# Antibody Fv design against a BON domain-containing protein

The target was a BON domain-containing protein from a Chloroflexota bacterium: MGDPPPVRGDLRPVSEPRPDYLPEAIREKLIHDPRVAEQDLRVEVRAHRVMLGGNVSSPQLKQRITEVAKELLPDYEVVNETTVVPAAEPDGEEPVS

Starting Fv, with heavy (H:) and light (L:) chains each numbered sequentially: VH: QVQLVQSGAEVKKPGASVKVSCKASGYTFNDYLMQWVRQAPGQGLEWMGEILPLFGTTEYTENFKDRVTMTRDTSTSTVYMELSSLRSEDTAVYYCARDGSDYDDGKRDMVWGQGTLVTVSS VL: DIQMTQSPSSLSASVGDRVTITCGASENINNKLNWYQQKPGKAPKLLIYGASNLEDGVPSRFSGSGSGTDFTLTISSLQPEDFATYYCQNYYSTPLTFGQGTKVEIK

This is the structural model for those sequences.
């Protein structure tokens, strides 16, 4: 004896919200770079400082992501705060390439 | 002082292309979206698209995407809007406008160029 | 695409009148709405952002209200310098569509 489900689609936006453009543009550029194999990246930007977060599968990939970010963003300070989670754990299945 | 200065008026024939420039000064050029908006004589405002100068990435309104190209030159702090296959209904004033959405505080602080009249006539 | 519908398309009013312009969005835009004033031969000027936030330097007789899909610009006491065309714009999602405009004439 439950309430009926809400009516679908009646007031929900059909359009995707315009993102916070700078952090999302940086994130999109990183995750679509073929040298970056991880989709679990978060990006924060304060002034010209980019902080990278999320889980990565190895220390080598963590270092590679930092190198790619510095190459893309030469006028920014890049701080890689990602956590290395050994390879048996990656759940990300959305291949970029 | 934030300022956007656009190139001068253009007269074109149907089928030609036009490239309008918008030179920015007084702020960190790469960090702010630049929009293009046009207005035909006696008509309303029409959003055409935008570019993020940091990466040169663009978003266009569907009506324009096959004919418009937006680019930038970071060394001169200039964005460009090129519209091809011109028709008489493309006669309009074309504005560049810096989106004022400061990422850090969400405040809007819009800056507009002076407008560029493009006239398309045979 | 989000469509923005303004009403009325034009109006005439006397100095001192209260003027109300409405803007309807075809879907919820989470109050991401701008109001602009445009005078002949000039670029648009931002008045209100976020549906209700007054831009710096804009007179306090201008105000914005509404939410979701229904928005209103109000001029509490019309002044001669308020002769202009007014536009709403969605900035929730691209394309950042404008309403068709409302021309305000002073009588």
């Amino acid at each position: 004896m439950g309430d009926p489900p809400p009516v679908r689609g009646d007031l929900r936006p059909v359009s995707e919200p315009r993102p916070d453009y700078l952090p999302e543009a940086i994130r999109e550029k990183l995750i679509h770079d073929p040298r970056v194999a991880e989709q679990d990246l978060r990006v924060e930007v304060r002034a010209h400082r980019v902080m990278l977060g999320g889980n990565v599968s190895s220390p080598q990939l963590k270092q590679r992501i930092t190198e790619v970010a510095k190459e893309l963003l030469p006028d920014y300070e890049v701080v890689n705060e990602t956590t290395v989670v050994p390879a048996a754990e990656p759940d990300g299945e959305e291949p970029v390439s | 002082q934030v300022q956007l200065v656009q190139s001068g008026a253009e007269v074109k024939k149907p089928g030609a292309s036009v490239k309008v420039s918008c030179k920015a000064s007084g702020y960190t050029f790469n960090d702010y979206l630049m929009q293009w908006v046009r207005q035909a004589p006696g008509q309303g405002l029409e959003w055409m698209g935008e570019i993020l100068p940091l990466f040169g990435t663009t978003e266009y309104t569907e009506n324009f995407k096959d004919r418009v190209t937006m680019t930038r030159d970071t060394s001169t702090s200039t964005v460009y809007m090129e519209l091809s296959s011109l028709r008489s209904e493309d006669t309009a004033v074309y504005y560049c406008a810096r989106d004022g959405s400061d990422y850090d505080d969400g405040k809007r602080d819009m800056v507009w160029g002076q407008g560029t009249l493009v006239t398309v006539s045979s | 695409d989000i469509q923005m519908t303004q009403s009325p398309s034009s109006l005439s009013a006397s100095v001192g009148d209260r003027v109300t312009i409405t803007c309807g969005a075809s879907e919820n835009i989470n109050n991401k709405l701008n109001w602009y004033q445009q005078k002949p031969g000039k670029a648009p000027k931002l008045l209100i952002y976020g549906a209700s936030n007054l831009e710096d330097g804009v007179p306090s007789r201008f105000s914005g209200s509404g939410s979701g899909t229904d928005f209103t610009l109000t001029i509490s006491s019309l002044q001669p310098e308020d002769f202009a065309t007014y536009y709403c714009q969605n900035y929730y999602s691209t394309p950042l569509t404008f309403g068709q405009g409302t021309k305000v004439e002073i009588k």

All structures and binding effects described here were computed, not measured.

1. The first mutant changed H:phenylalanine 55 to isoleucine, H:aspartate 104 to glycine, L:glutamate 27 to tyrosine and L:tyrosine 92 to isoleucine. It was predicted to bind far worse than the starting design, which remained the incumbent. H:Phe55 had rested on target Ala25, Ile26, Lys29 and Leu73, while L:Glu27 and L:Tyr92 had held the target loop from Pro13 to Arg18. No reliable pose emerged, perhaps because both patches were disturbed at once.

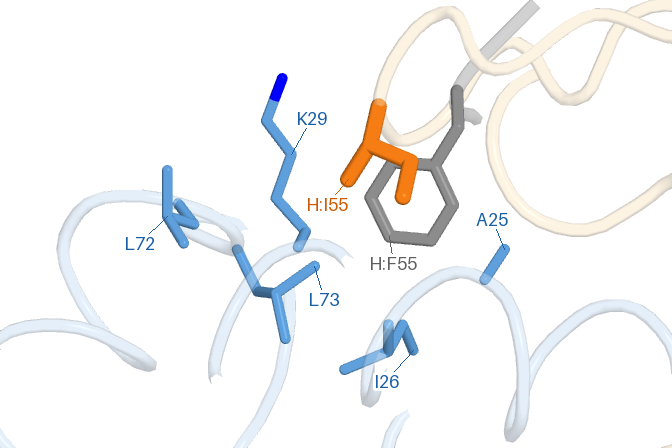
H:Phenylalanine 55 to isoleucine, with the old side chain gray, the new one orange, and target Ala25, Ile26, Lys29 and Leu73 blue. Dashes in these pictures mark polar contacts in a single prediction; only those that persist from model to model count as bonds in the text.

2. Changing H:glutamate 50 to tyrosine, H:leucine 52 to tyrosine, H:tyrosine 103 to tryptophan and L:tyrosine 92 to methionine made the modelled interaction much weaker. H:Glu50 had formed a salt bridge with target Arg18, and H:Leu52 had lain against target Tyr21. Two new rings may have crowded this area, but the mutant could not be placed with confidence.

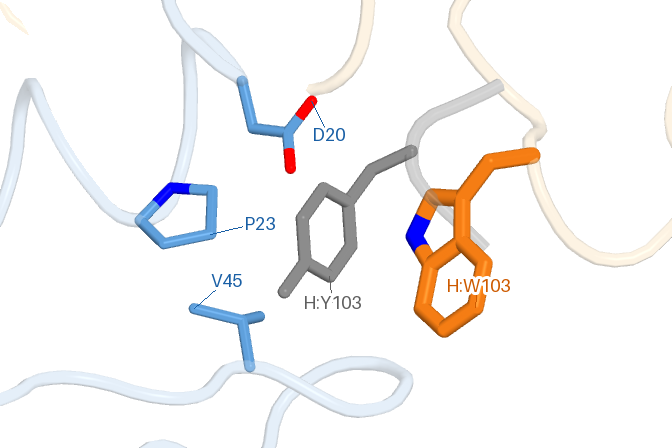
H:Tyrosine 103 to tryptophan, overlaid on the earlier pose near target Asp20, Pro23 and Val45.

3. This mutant combined H:leucine 52 to isoleucine, H:arginine 108 to glutamate, L:glutamate 27 to tryptophan and L:serine 93 to lysine. Predicted affinity was far lower, and the pose was uncertain. Any benefit of removing a positive charge near target Arg18 was apparently outweighed. One possible cost was at L:Glu27, whose hydrogen bonds to target Val14 and Ser15 tryptophan was unlikely to reproduce.

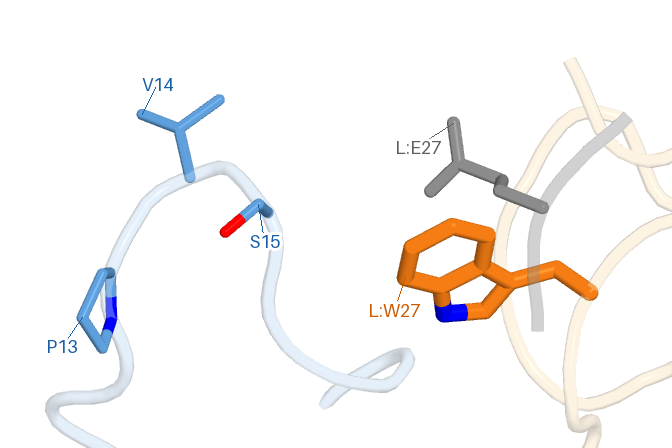
L:Glutamate 27 to tryptophan beside target Pro13, Val14 and Ser15.

4. The single mutation H:aspartate 99 to serine was predicted to boost binding, and the mutant became the incumbent. A salt bridge to target Arg18 gave way to a glancing contact with target Tyr21. Meanwhile, H:Arg108 no longer sat near the like-charged Arg18, and H:Asp102 settled against target Asp20 despite their shared charge. The heavy-chain CDR3 loop may have rearranged favorably, though these mixed changes did not clearly explain the gain.

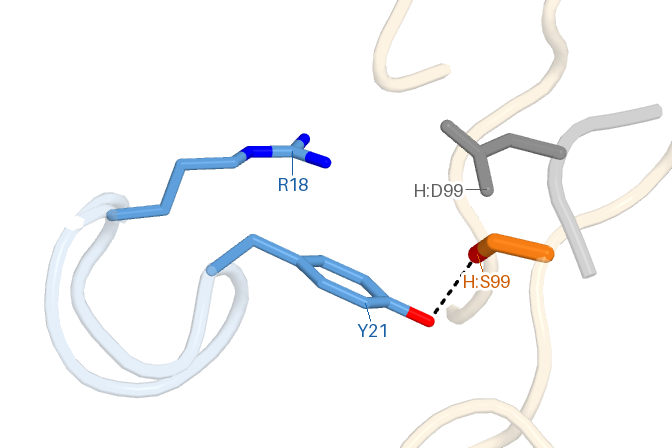
H:Aspartate 99 to serine near target Arg18 and Tyr21.

5. With H:tyrosine 103 to lysine as its only mutation, the next mutant greatly underperformed the incumbent in silico. The tyrosine had packed against target Val45 and Arg46 and hydrogen-bonded to their backbone, whereas lysine found no lasting partner. H:Ser99 gained a hydrogen bond to target Arg18, but H:Asp31, H:Leu33 and H:Leu52 all lost contact with target Tyr21. In this background, the ring probably helped to seat the heavy chain.

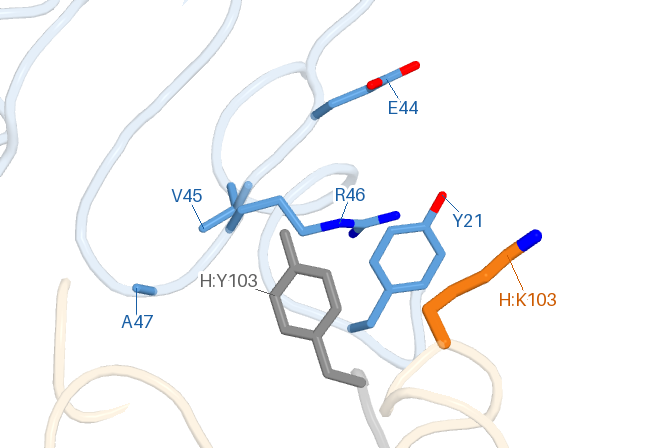
H:Tyrosine 103 to lysine, with target Tyr21, Val45 and Arg46.

6. Together, H:serine 99 to aspartate, H:glycine 100 to phenylalanine, H:serine 101 to glutamate and L:tyrosine 91 to aspartate lowered predicted affinity. Both new aspartates formed salt bridges with target Arg18. However, the backbone hydrogen bond from H:Gly100 to target Tyr21 disappeared, H:Glu101 lay near the negative target Asp20, and H:Phe55 left target Leu73. The added charge pairs apparently did not cover these costs.

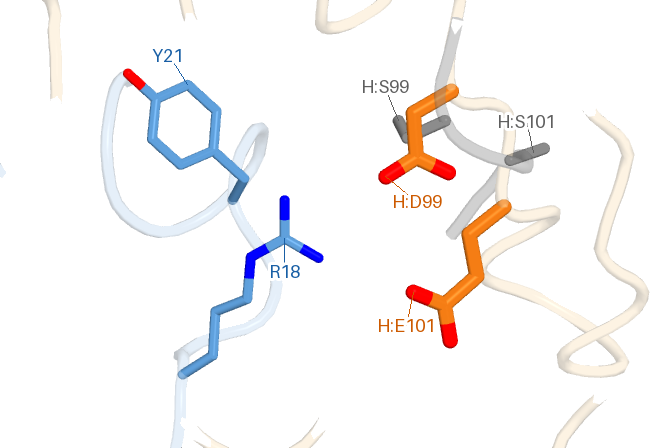
H:Serine 99 to aspartate and H:serine 101 to glutamate, with target Arg18 and Tyr21.

7. The next mutant carried H:phenylalanine 29 to serine, H:serine 99 to leucine, H:tyrosine 103 to glutamine and L:proline 95 to valine. Predicted binding was about the same, so the incumbent stayed. H:Gln103 traded the contacts with target Val45 and Arg46 for packing on Asp20 and Tyr21 and a hydrogen bond to the Pro19 backbone. Elsewhere, contacts with target His48 and Ile26 were lost, so gains and losses may have cancelled.

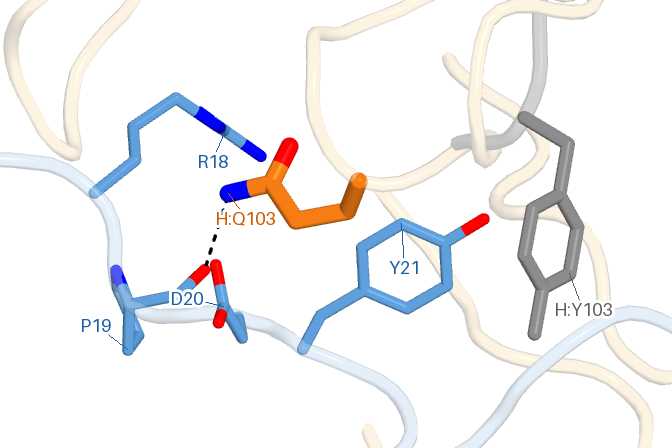
H:Tyrosine 103 to glutamine near target Pro19, Asp20 and Tyr21, with the old binder overlaid on the new pose.

8. The mutations were H:threonine 28 to serine, H:threonine 57 to aspartate, H:glycine 100 to glutamate and L:threonine 94 to asparagine. The modelled interaction got stronger, and all four were carried forward. Where L:Thr94 had only leaned on target Arg18, asparagine hydrogen-bonded to both Arg18 and Tyr21. H:Ser28 bonded to target His48, and H:Glu50 to target Tyr21. H:Asp57 and H:Glu100 made little or no contact, so the new polar bonds seemed the likelier cause, though no mutation was tested alone.

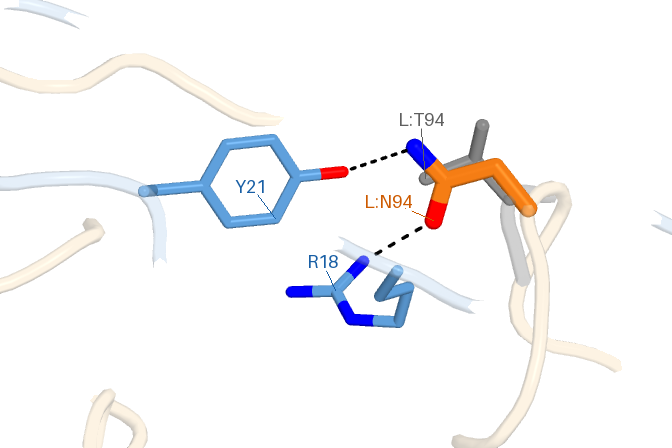
L:Threonine 94 to asparagine beside target Arg18 and Tyr21.

9. Mutating L:asparagine 30 to aspartate left predicted affinity essentially unchanged, and the mutation was not kept. Neither side chain touched the target consistently, which probably explained why the added charge mattered so little.

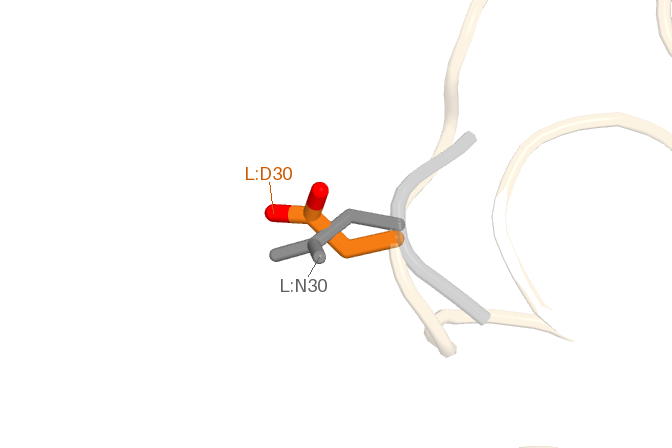
L:Asparagine 30 to aspartate, with no target residue close enough to draw.

10. A mutant with H:aspartate 31 to methionine, H:leucine 54 to phenylalanine, L:tyrosine 91 to aspartate and L:leucine 96 to tryptophan was predicted to bind much worse. H:Met31 gave up hydrogen bonds to target His48 and Tyr76 and covered target Leu22, Ile26 and Leu73, where H:Leu54 had been. The pose shifted, with H:Phe54 lying toward target Ala25 and Lys29. The added bulk may have displaced the binder, despite a salt bridge from L:Asp91 to target Arg18.

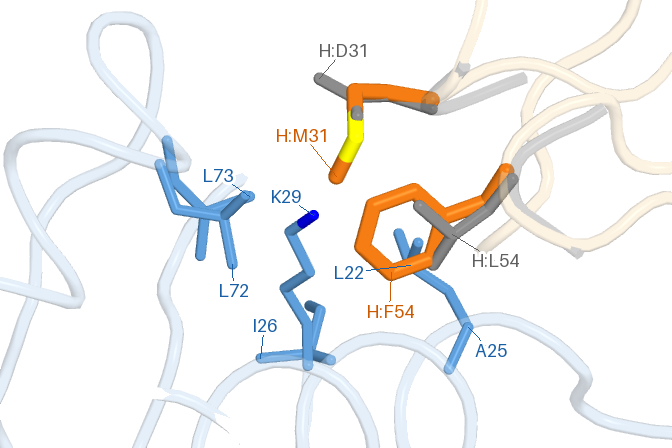
H:Leucine 54 to phenylalanine and H:aspartate 31 to methionine near target Leu22, Ile26 and Leu73, with the old binder overlaid on the new pose.

11. Combining H:aspartate 57 to glutamate, H:serine 101 to tyrosine, L:tyrosine 92 to aspartate and L:asparagine 94 to methionine was predicted to diminish binding sharply. No dependable pose was found. Plausible causes included losing the L:Tyr92 ring from target Pro17 and losing the L:Asn94 amide, which had bonded to target Arg18 and Tyr21.

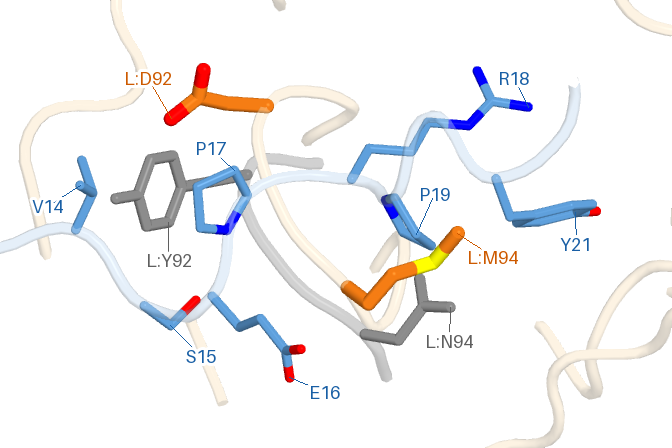
L:Asparagine 94 to methionine and L:tyrosine 92 to aspartate near target Pro17, Arg18 and Tyr21.

12. This mutant changed H:aspartate 31 to isoleucine, H:leucine 33 to methionine, H:leucine 54 to methionine and H:aspartate 57 to leucine. It underperformed in silico by a wide margin. H:Ile31 packed against target Leu22, Leu73 and Tyr76 but lacked aspartate's hydrogen bonds. H:Met54 lost leucine's contacts with target Leu22 and Leu73, and H:Phe55 came off target Ile26. Extra hydrophobic surface seemed a poor substitute for the existing fit.

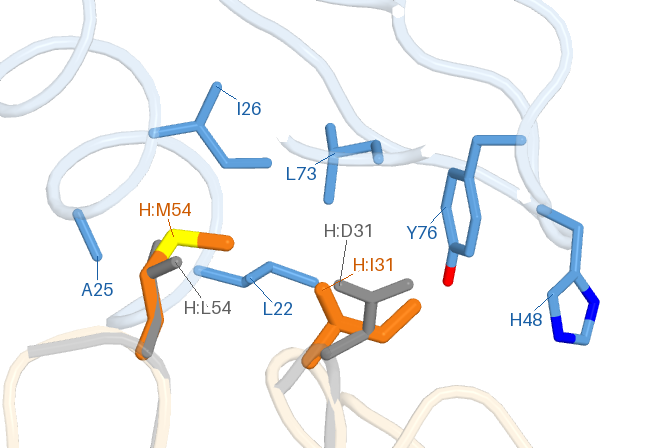
H:Leucine 54 to methionine and H:aspartate 31 to isoleucine near target Leu22, Ile26 and Tyr76, with the old binder overlaid on the new pose.

13. After H:leucine 54 to valine, H:phenylalanine 55 to leucine, L:glutamate 27 to leucine and L:leucine 96 to glutamine, the modelled interaction became far weaker. The pose moved, and both smaller heavy-chain residues lost target Ile26 and Leu73. L:Leu27 made no hydrogen bonds to target Ser15, and L:Gln96 only grazed target Arg18. Both chains appeared to have loosened their hold.

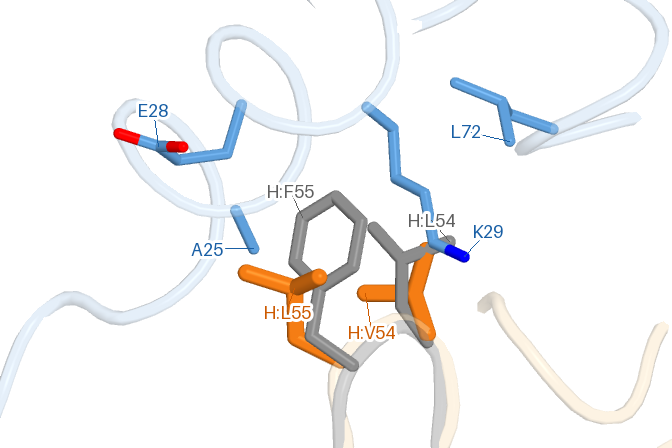
H:Phenylalanine 55 to leucine and H:leucine 54 to valine near target Ala25, Glu28 and Lys29, with the old binder overlaid on the new pose.

14. The next mutations were H:aspartate 31 to leucine, H:glutamate 50 to arginine, L:glutamate 27 to aspartate and L:asparagine 94 to aspartate. Predicted affinity was much lower, with no trustworthy pose. All four original residues had hydrogen-bonded to the target. H:Arg50 also put a positive charge where glutamate had paired with target Arg18, making repulsion a likely contributor.

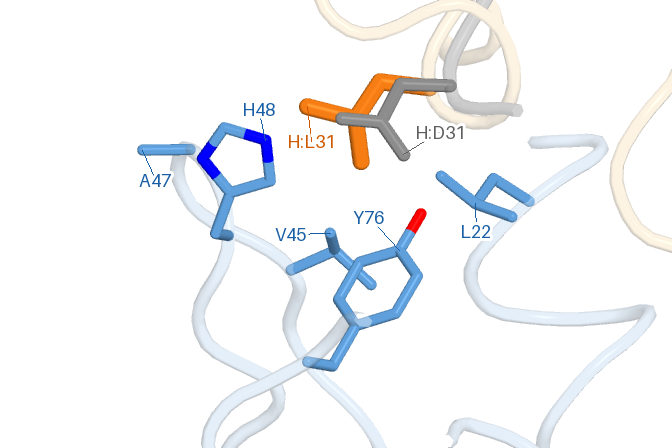
H:Aspartate 31 to leucine beside target Leu22, His48 and Tyr76.

15. A mutant carrying H:glutamate 50 to glutamine, H:serine 99 to aspartate, H:tyrosine 103 to lysine and H:aspartate 104 to glutamate outperformed the incumbent in silico and replaced it. H:Gln50 hydrogen-bonded to target Arg18 and Tyr21, while H:Asp99 took over the Arg18 salt bridge. Read with mutants 4 and 6, this suggested that Arg18 was better served by one acidic partner than by several. H:Lys103, costly in mutant 5, was perhaps tolerated because the tyrosine had by now lost its steady contacts. H:Glu104 made no lasting contact.

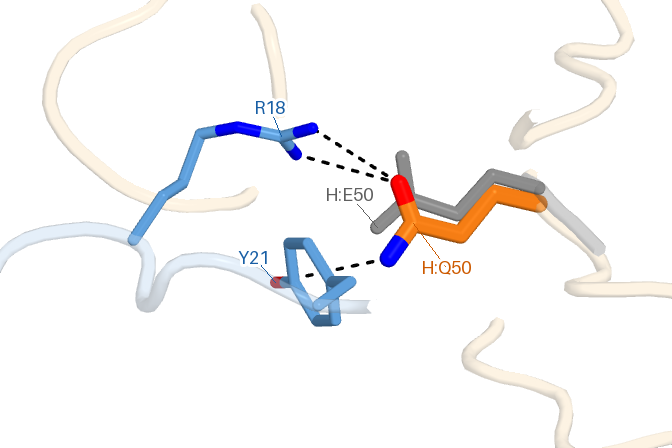
H:Glutamate 50 to glutamine beside target Arg18 and Tyr21.

16. On its own, H:leucine 54 to tyrosine was predicted to diminish binding. The tyrosine kept target Leu73 and reached Leu22 and Tyr76, but left Ile26. Although H:Asp57 gained a salt bridge to target Lys29, H:Ser28 and H:Asp31 lost their bonds to target His48, and H:Leu52 came away from target Tyr21. The larger side chain probably pushed neighboring contacts out of alignment.

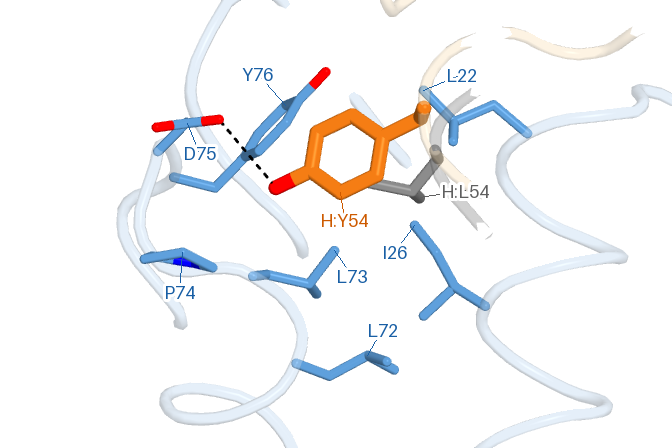
H:Leucine 54 to tyrosine among target Leu22, Ile26, Leu73 and Tyr76.

Mutant 15 was the best design overall, with a confidently modelled interface and far higher predicted affinity than the start. It kept H:Ser28, H:Gln50, H:Asp57, H:Glu100, H:Lys103, H:Glu104 and L:Asn94, with the original H:Asp99 restored.

Final sequence: VH: QVQLVQSGAEVKKPGASVKVSCKASGYSFNDYLMQWVRQAPGQGLEWMGQILPLFGDTEYTENFKDRVTMTRDTSTSTVYMELSSLRSEDTAVYYCARDESDKEDGKRDMVWGQGTLVTVSS VL: DIQMTQSPSSLSASVGDRVTITCGASENINNKLNWYQQKPGKAPKLLIYGASNLEDGVPSRFSGSGSGTDFTLTISSLQPEDFATYYCQNYYSNPLTFGQGTKVEIK

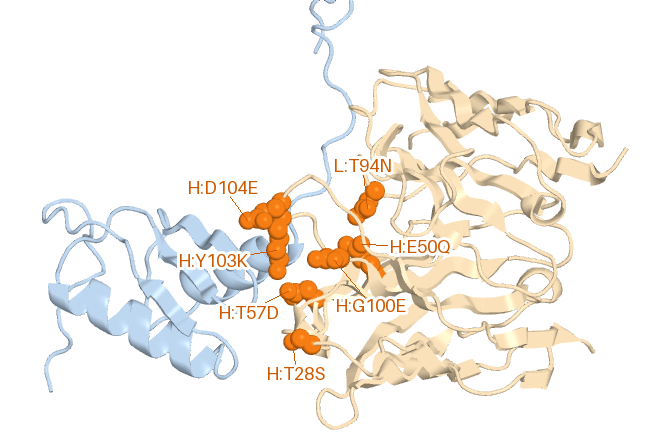
The final complex, with the target pale blue, the binder pale orange and side chains that differ from the start as orange spheres.

The predictions favored a polar network around target Arg18 and Tyr21. One acid, H:Asp99, supplied the salt bridge, and the amides H:Gln50 and L:Asn94 bonded to both residues, with H:Leu33, H:Leu52 and L:Leu96 packed around them. The hydrophobic patch at target Ala25, Ile26 and Leu73 was best matched by H:Leu54 and aromatic H:Phe55. Nearby, small polar H:Ser28 and H:Asp31 suited target His48, with the aspartate also reaching Tyr76. Along the target loop from Ser15 to Arg18, the favored designs kept hydrogen bonds from L:Glu27 and L:Ser93 and the ring of L:Tyr92.

The predictions disfavored resizing H:Leu54, replacing H:Asp31 or L:Glu27 with hydrophobic residues, removing the rings of H:Phe55 or L:Tyr92, and facing target Arg18 with several acids or another arginine. Most of these lessons came from combined mutations, so they were less certain for any one position. What suited H:99 and H:103 appeared to depend on the surrounding residues.